A tryptophan in a loop, directly after a phenylalanine, was the most distinctive residue of this site on a GNAT family N-acetyltransferase from Clostridia. The site also took in largely hydrophobic strands and a helix bearing both nonpolar and charged side chains.

Target sequence: MNIRFAEIKDRELLISYDKHISKEEMRNIIQQSRIILVEDHNQFVGWLRYNLFWDHTPFINMLYILEEYRGKGFGRQVVEFWENEMRPQEASV

Starting minibinder, 89 residues: SEEEEKEELRKQIFDVIKKMLEEAKGSDDARFFFGVFLRGMGVDEPDDDKIEEKLASIDSVEDLKQLLKAAEIARSLVLQIIEWEKEAQ

The two are predicted to dock like this:
């Protein structure tokens, strides 16, 4: 299992699953590190998308796990990864 | 008035949080995701007094509107997790 921030190379894949987002908007979201991908054995499993509220507080906008991967703990693991990545912003000392 | 709008928003947010708490009781993963939302808003325990205290400390209509949106999205996630668990069984 691999959990990582999306990169520009993932844009076409993500657009195929999140059809409410234009190609240009997806590029911007990826460049802002707003999407985290989940892969298992080099297979796409799902993604998490988040935004910043109050100018700096992250909240999850979207979590999607492909039907065949549901109920296997991937959703929880990507959210745990995300929360870990978000926590250090306030602990700079 | 602005004070009435803030208090109405606080009530709406509280109601969404209480619904999430109840809906999440049957699922460890849903309780985890509910906990993630509470920690994100700055509350470490699902205690009514702590939640109300935090909501009272938010003095901006715009911040309260954003938090309500975040709470509604979080509730949708809680419900989605529960549905995924049913599908996997």
């Amino acid at each position: 299992m691999n959990i990582r921030f999306a990169e520009i190379k993932d844009r076409e894949l993500l657009i195929s699953y999140d059809k409410h987002i234009s190609k240009e908007e997806m590029r911007n979201i990826i460049q802002q590190s707003r999407i985290i991908l989940v892969e298992d054995h080099n297979q796409f499993v799902g993604w998490l998308r988040y935004n910043l509220f109050w100018d700096h507080t992250p909240f999850i906008n979207m979590l999607y796990i492909l039907e065949e991967y549901r109920g296997k703990g991937f959703g929880r693991q990507v959210v745990e990864f995300w929360e870990n990545e978000m926590r250090p912003q306030e602990a700079s000392v | 008035s602005e004070e009435e709008e803030k208090e109405e928003l606080r009530k709406q947010i509280f109601d969404v949080i209480k619904k999430m708490l109840e809906e999440a009781k049957g699922s460890d993963d849903a309780r985890f995701f509910f906990g993630v939302f509470l920690r994100g808003m700055g509350v470490d325990e699902p205690d009514d007094d702590k939640i109300e205290e935090k909501l009272a400390s938010i003095d901006s209509v715009e911040d309260l509107k954003q938090l309500l949106k975040a709470a509604e999205i979080a509730r949708s996630l809680v419900l989605q997790i529960i549905e995924w668990e049913k599908e996997a069984q």

All structures and effects on binding were computed, by modelling each complex and assessing its interface, rather than measured.

The binder's helix 2 lay against the target helix from Arg76 to Glu83, while its helix 4 ran from target Phe53 and Trp54 along the strand residues to Arg70. Each mutant was made from the parent, meaning the best binder up to that point, and its mutations were carried forward only if it replaced that parent.

## Mutant 1

The first mutant combined Met41Phe, Gln66Trp, Lys69Tyr and Glu87Gln. Met41 and Lys69 had grazed target Phe59 and Phe53, respectively. Gln66 had rested on target Phe53 and hydrogen-bonded to the Trp54 backbone, and Glu87 had formed a salt bridge with target Arg70.

Predicted affinity was essentially unchanged. Trp66 covered target Phe53, Trp54 and Phe59, but that hydrogen bond and salt bridge disappeared, and Phe41 found no stable partner. Added aromatic packing may have offset the losses.

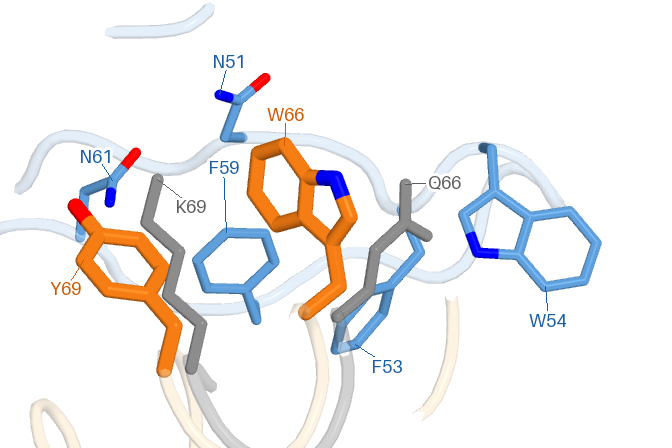
Gln66Trp and Lys69Tyr near target Phe53, Trp54, Phe59 and Asn61, with old side chains gray, new ones orange and target residues blue. Only one of the repeated predictions is pictured each time, with dashes for its possible hydrogen bonds; some don't hold up in repeat predictions, and the text doesn't count them.

## Mutant 2

Phe32Leu replaced a ring lying across target Arg76, Val79 and Glu80, while Gln66Arg altered the glutamine beside target Phe53 and Trp54. Predicted affinity decreased. Leu32 kept the same neighbours, whereas Arg66 leaned on target Trp54 without the backbone hydrogen bond or Phe53 contact. Either those losses or leucine's smaller surface could have been responsible.

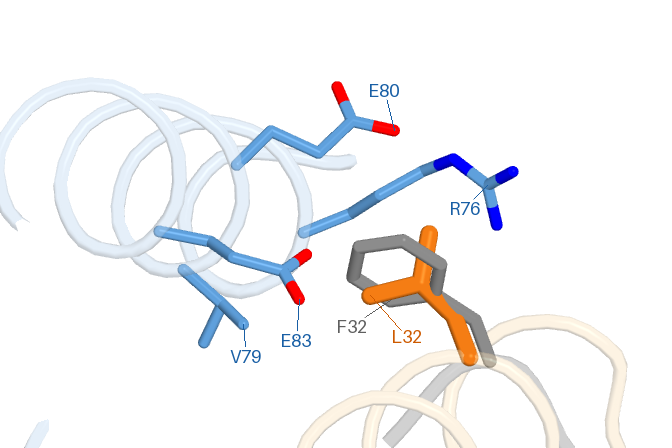
Phe32Leu beside target Arg76, Val79, Glu80 and Glu83.

## Mutant 3

Asp63Val, Lys69Tyr and Ile73Leu all lay in helix 4. Asp63 had met target Trp54 through packing and a backbone hydrogen bond, Lys69 had brushed target Phe53, and Ile73 had rested against target Asn61. Modelled affinity stayed about level. Val63 retained only the packing and Leu73 made weak contact, but Tyr69 settled against target Phe53, perhaps in compensation.

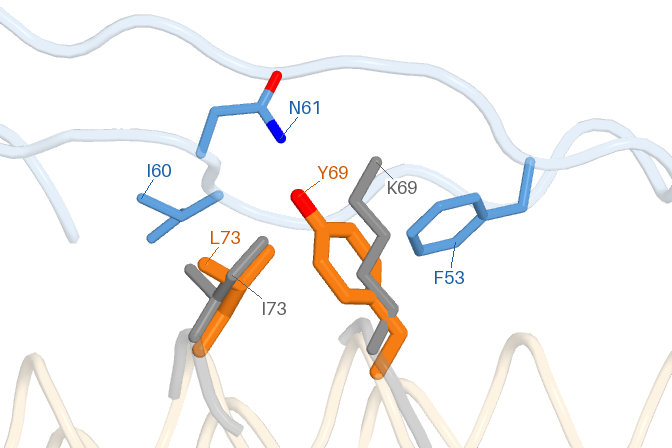
Ile73Leu and Lys69Tyr with target Phe53, Ile60 and Asn61.

## Mutant 4

Met41Ile changed a helix 2 residue that scarcely reached target Phe59, and Ala74Thr a helix 4 residue without a consistent partner. Predicted affinity increased, and this mutant became the parent. Ile41 packed against target Trp54, while Thr74 lightly touched target Phe59. A branched, less flexible side chain against the indole was a plausible cause, although neither mutation was tested alone.

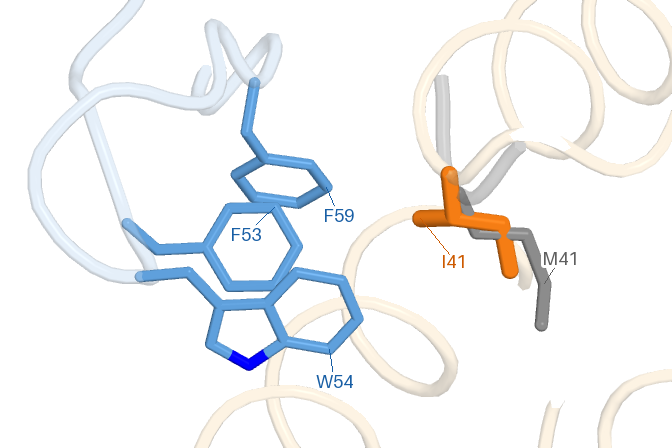
Met41Ile near target Phe53, Trp54 and Phe59.

## Mutant 5

Phe32Tyr, Gly40Gln, Leu77Phe and Trp84His came together. Phe32 had covered the target helix, Gly40 had grazed target Thr57, and Leu77 had skimmed target Ile60, Asn61 and Leu63. Trp84 had spanned target Leu63, Tyr64, Ile65 and Arg70.

A large decrease in predicted affinity followed. Tyr32 kept its neighbours, Gln40 reached target Trp82 and Phe77 met target Ile60 and Met62, but His84 retained only Arg70. Losing the broad indole surface probably mattered, as may the loss of binder Ile41 and Ile58 packing on target Trp54.

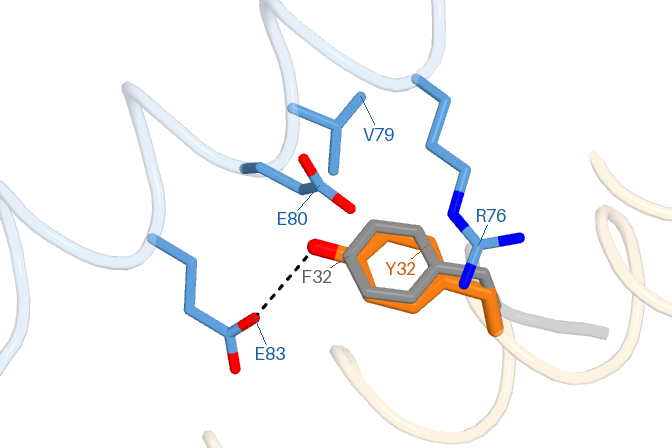
Phe32Tyr with target Arg76, Val79, Glu80 and Glu83.

## Mutant 6

Phe33Leu, Ala70Gly and Ile81Leu altered nonpolar contacts with the target: Phe33 on Ile60 and Val79, Ala70 on Phe53 and Phe59, and Ile81 on Leu63. Computed affinity decreased. All the replacements made only marginal contact with those partners, suggesting a looser hydrophobic fit. Glycine may also have destabilized helix 4.

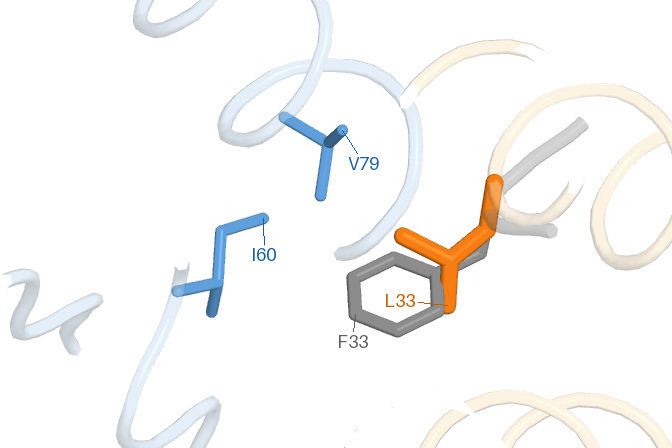
Phe33Leu beside target Ile60 and Val79.

## Mutant 7

This mutant carried Gly40Val, Asp63Lys and Ile82Val. Gly40 had just reached target Thr57, Asp63 had engaged target Trp54, and Ile82 had no persistent contact. There was little change in predicted affinity. Lys63 preserved both the packing and the backbone hydrogen bond despite the reversed charge. Val40 gained target Trp82, possibly balancing the loss of binder Ile41 packing on target Trp54.

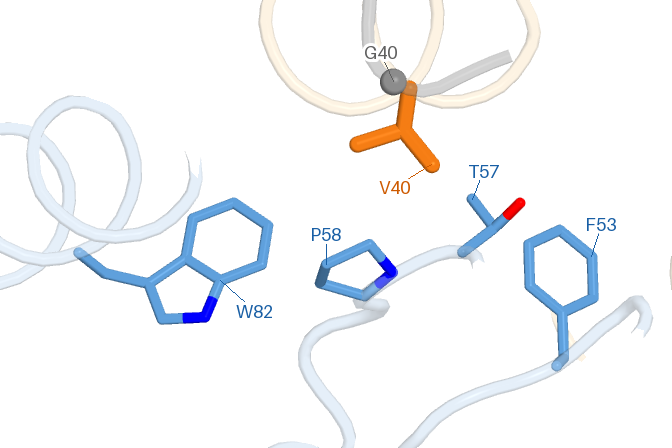
Gly40Val near target Phe53, Thr57, Pro58 and Trp82.

## Mutant 8

Asp48Val and Ser57Thr changed helix 3 residues that had no regular contact with the target. Predicted affinity remained much the same. Neither replacement engaged the target, which presumably explained the tolerance.

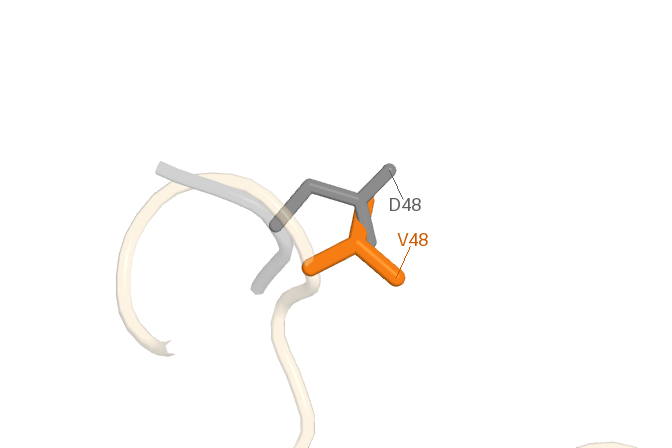
Asp48Val, with no target residue near enough to be drawn.

## Mutant 9

Phe32Arg removed the ring on target Arg76, Val79 and Glu80. It was accompanied by Leu77Trp, at a light contact with the target strand, and Ala88Gln, at a light contact with target Arg70 and Gly71. Predicted affinity decreased sharply, and the complex could not be modelled reliably. Repulsion from target Arg76 and crowding by the new tryptophan were possible causes, but no contacts were available to support them.

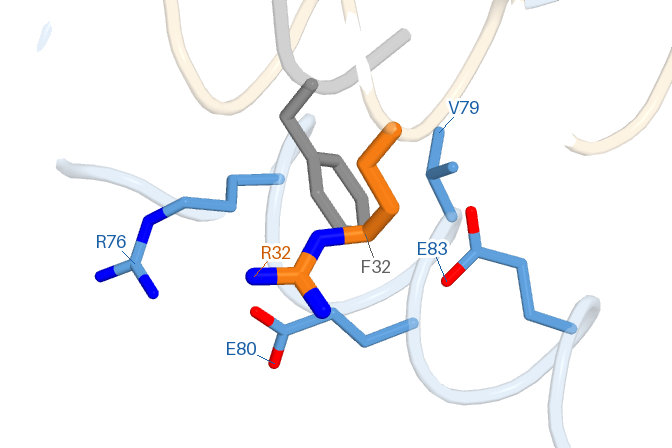
Phe32Arg with target Arg76, Val79, Glu80 and Glu83.

## Mutant 10

Phe32Glu and Ala88Glu put acids in place of the ring on the target helix and the methyl group near target Arg70 and Gly71. The pair decreased predicted affinity. Glu88 packed against target Gly71. Glu32 formed a salt bridge with target Arg76 but sat close to the like-charged Glu80 and no longer covered Val79, so the ion pair probably did not repay the repulsion and lost packing.

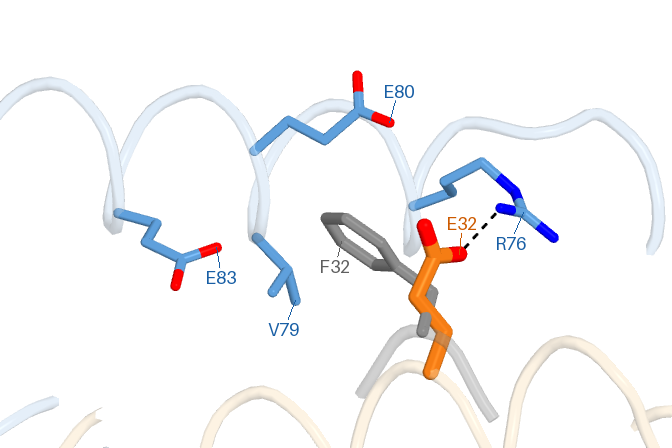
Phe32Glu near target Arg76, Val79, Glu80 and Glu83.

## Mutant 11

Phe32Trp, Gly40Lys and Ile41Leu changed helix 2, where Phe32 had lain on the target helix, Gly40 near target Thr57 and Ile41 against target Trp54. Modelled affinity decreased.

Trp32 kept the same partners, and Lys40 contacted target Pro58, Phe59 and Trp82 while forming a salt bridge with Glu90. However, Leu41 and binder Ile58 no longer packed on target Trp54, and binder Val36 lost target Trp82. The new contacts seemed to come at the expense of the existing fit.

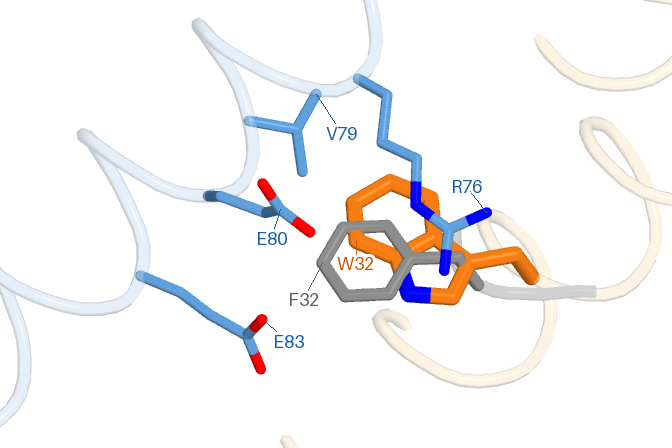
Phe32Trp beside target Arg76, Val79, Glu80 and Glu83.

## Mutant 12

Phe33Ser, Phe37Tyr and Ile73Tyr each introduced a hydroxyl group. Phe33 had contacted target Ile60 and Val79, Phe37 target Phe59, and Ile73 target Phe59 and Asn61. The decrease in predicted affinity was large, and no dependable binding arrangement emerged. The hydrophobic centre may have been unable to accommodate a lost ring together with added polarity and bulk.

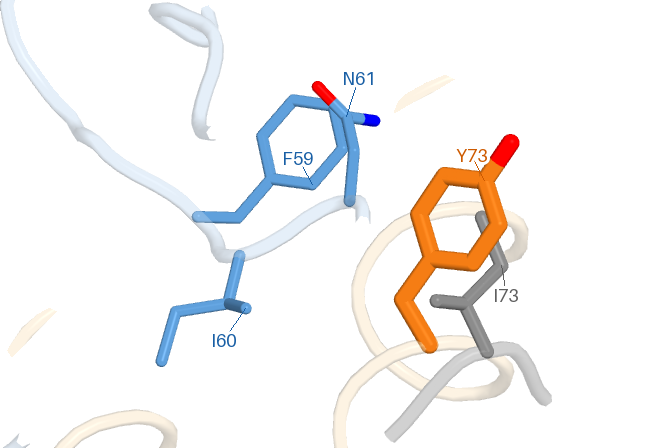
Ile73Tyr with target Phe59, Ile60 and Asn61.

## Mutant 13

Ile41Val shortened a side chain resting on target Trp54. Thr74Ile, Gln80Phe and Ala88Gln changed residues in slight contact with target Phe59, Leu63 and the Arg70–Gly71 loop, respectively. Predicted affinity decreased greatly.

The binder shifted, placing Val41 on target Phe59 and Phe80 on target Arg70. Binder Asp63 lost its backbone hydrogen bond to target Trp54, and binder Phe33 left target Ile60. This displacement probably contributed, but could not be traced to one mutation.

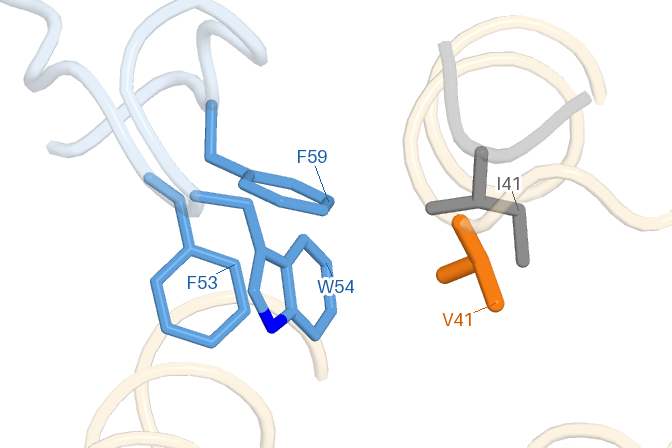
Ile41Val near target Phe53, Trp54 and Phe59.

## Mutant 14

Phe33Tyr, Arg39Asp, Ile41Val and Ala70Lys were combined. Phe33 had packed against target Ile60 and Val79, and Arg39 had paired with target Glu83. Ile41 had touched target Trp54, and Ala70 target Phe53 and Phe59.

Computed affinity decreased steeply, leaving the binder's placement uncertain. An aspartate facing a glutamate and a lysine forced against aromatic rings were both plausible liabilities.

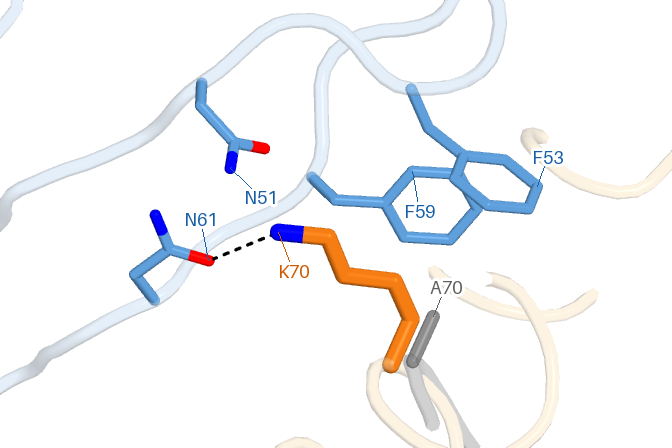
Ala70Lys with target Asn51, Phe53, Phe59 and Asn61.

## Mutant 15

Gly40Met, Asp63Lys and Leu77Asn replaced the glycine near target Thr57, the aspartate on target Trp54 and the leucine skimming target Ile60, Asn61 and Leu63. Predicted affinity increased, making this mutant the parent.

Met40 packed against target Pro58, Trp82 and Met86, and Asn77 hydrogen-bonded to the backbone of target Asn61. Lys63 kept the existing interactions, as in mutant 7. The gain therefore probably came from filling a nonpolar space, satisfying a strand backbone group, or both.

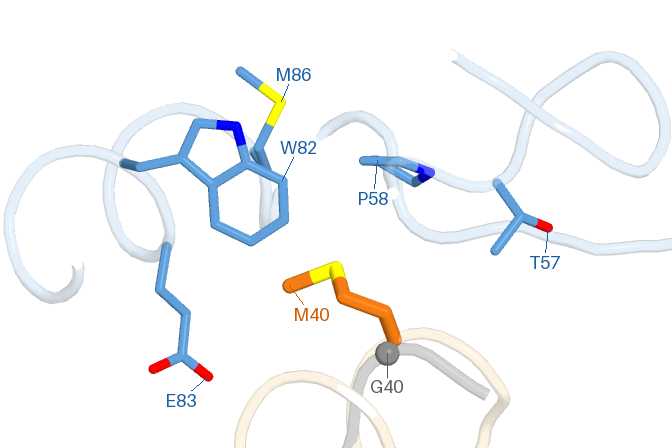
Gly40Met among target Thr57, Pro58, Trp82, Glu83 and Met86.

## Mutant 16

Ala24Ser, Ala70Val, Ser76Arg and Glu85Asp were introduced together. Of the original residues, only Ala70 had steadily touched the target, at Phe53 and Phe59. An increase in predicted affinity followed, and all the mutations were kept.

Val70 packed against the same rings, and the binder's new Arg76 hydrogen-bonded to the backbone of target Asn61, although binder Phe37 lost its packing on target Phe59. Valine's extra nonpolar surface or the added hydrogen bond could have accounted for the gain.

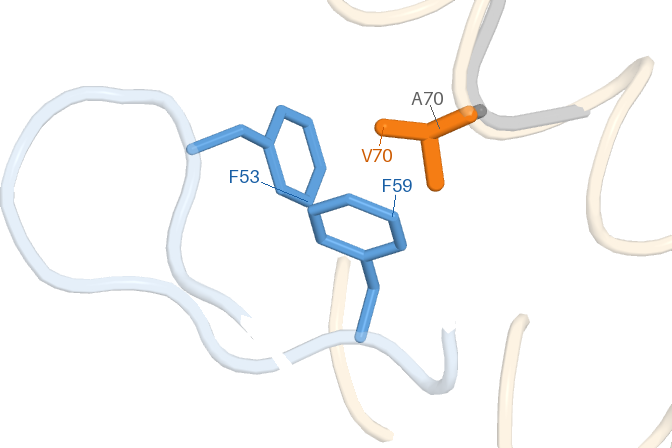
Ala70Val beside target Phe53 and Phe59.

## The resulting design and the site's preferences

Mutant 16 was the best design overall, with a large increase in predicted affinity over the start and a confidently modelled interface. It carried Ala24Ser, Gly40Met, Met41Ile, Asp63Lys, Ala70Val, Ala74Thr, Ser76Arg, Leu77Asn and Glu85Asp.

Final sequence: SEEEEKEELRKQIFDVIKKMLEESKGSDDARFFFGVFLRMIGVDEPDDDKIEEKLASIDSVEKLKQLLKVAEITRRNVLQIIEWDKEAQ

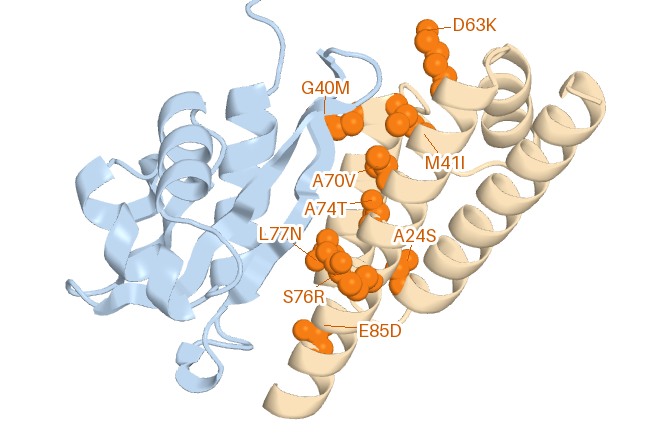
The whole final complex, with the target pale blue, the binder pale orange and side chains differing from the start as orange spheres.

Because mutations always came in groups, preferences at single positions remained inferences. Along the target helix, the predictions favored binder Phe32 and Phe33 around target Val79, with binder Val36 and Met40 against target Trp82. Around target Phe53, Trp54 and Phe59, they favored aliphatic binder residues: Ile41, Ile58, Leu67, Val70 and Ile73. The target backbone was matched by hydrogen-bonding side chains, with binder Gln66 at Trp54, binder Arg76 and Asn77 at Asn61, and binder Gln80 at Leu63. Binder Trp84 supplied a broad surface over target Leu63 to Ile65, while binder Asp29, Arg39 and Glu87 paired with target Arg76, Glu83 and Arg70, respectively.

Binder position 63 and the tested helix 3 sites tolerated change. The predictions disfavored combinations that replaced either Phe32 or Phe33, shrank Trp84, exchanged Ile41 for leucine or valine, placed glycine or lysine at position 70, or put an aromatic ring at position 77.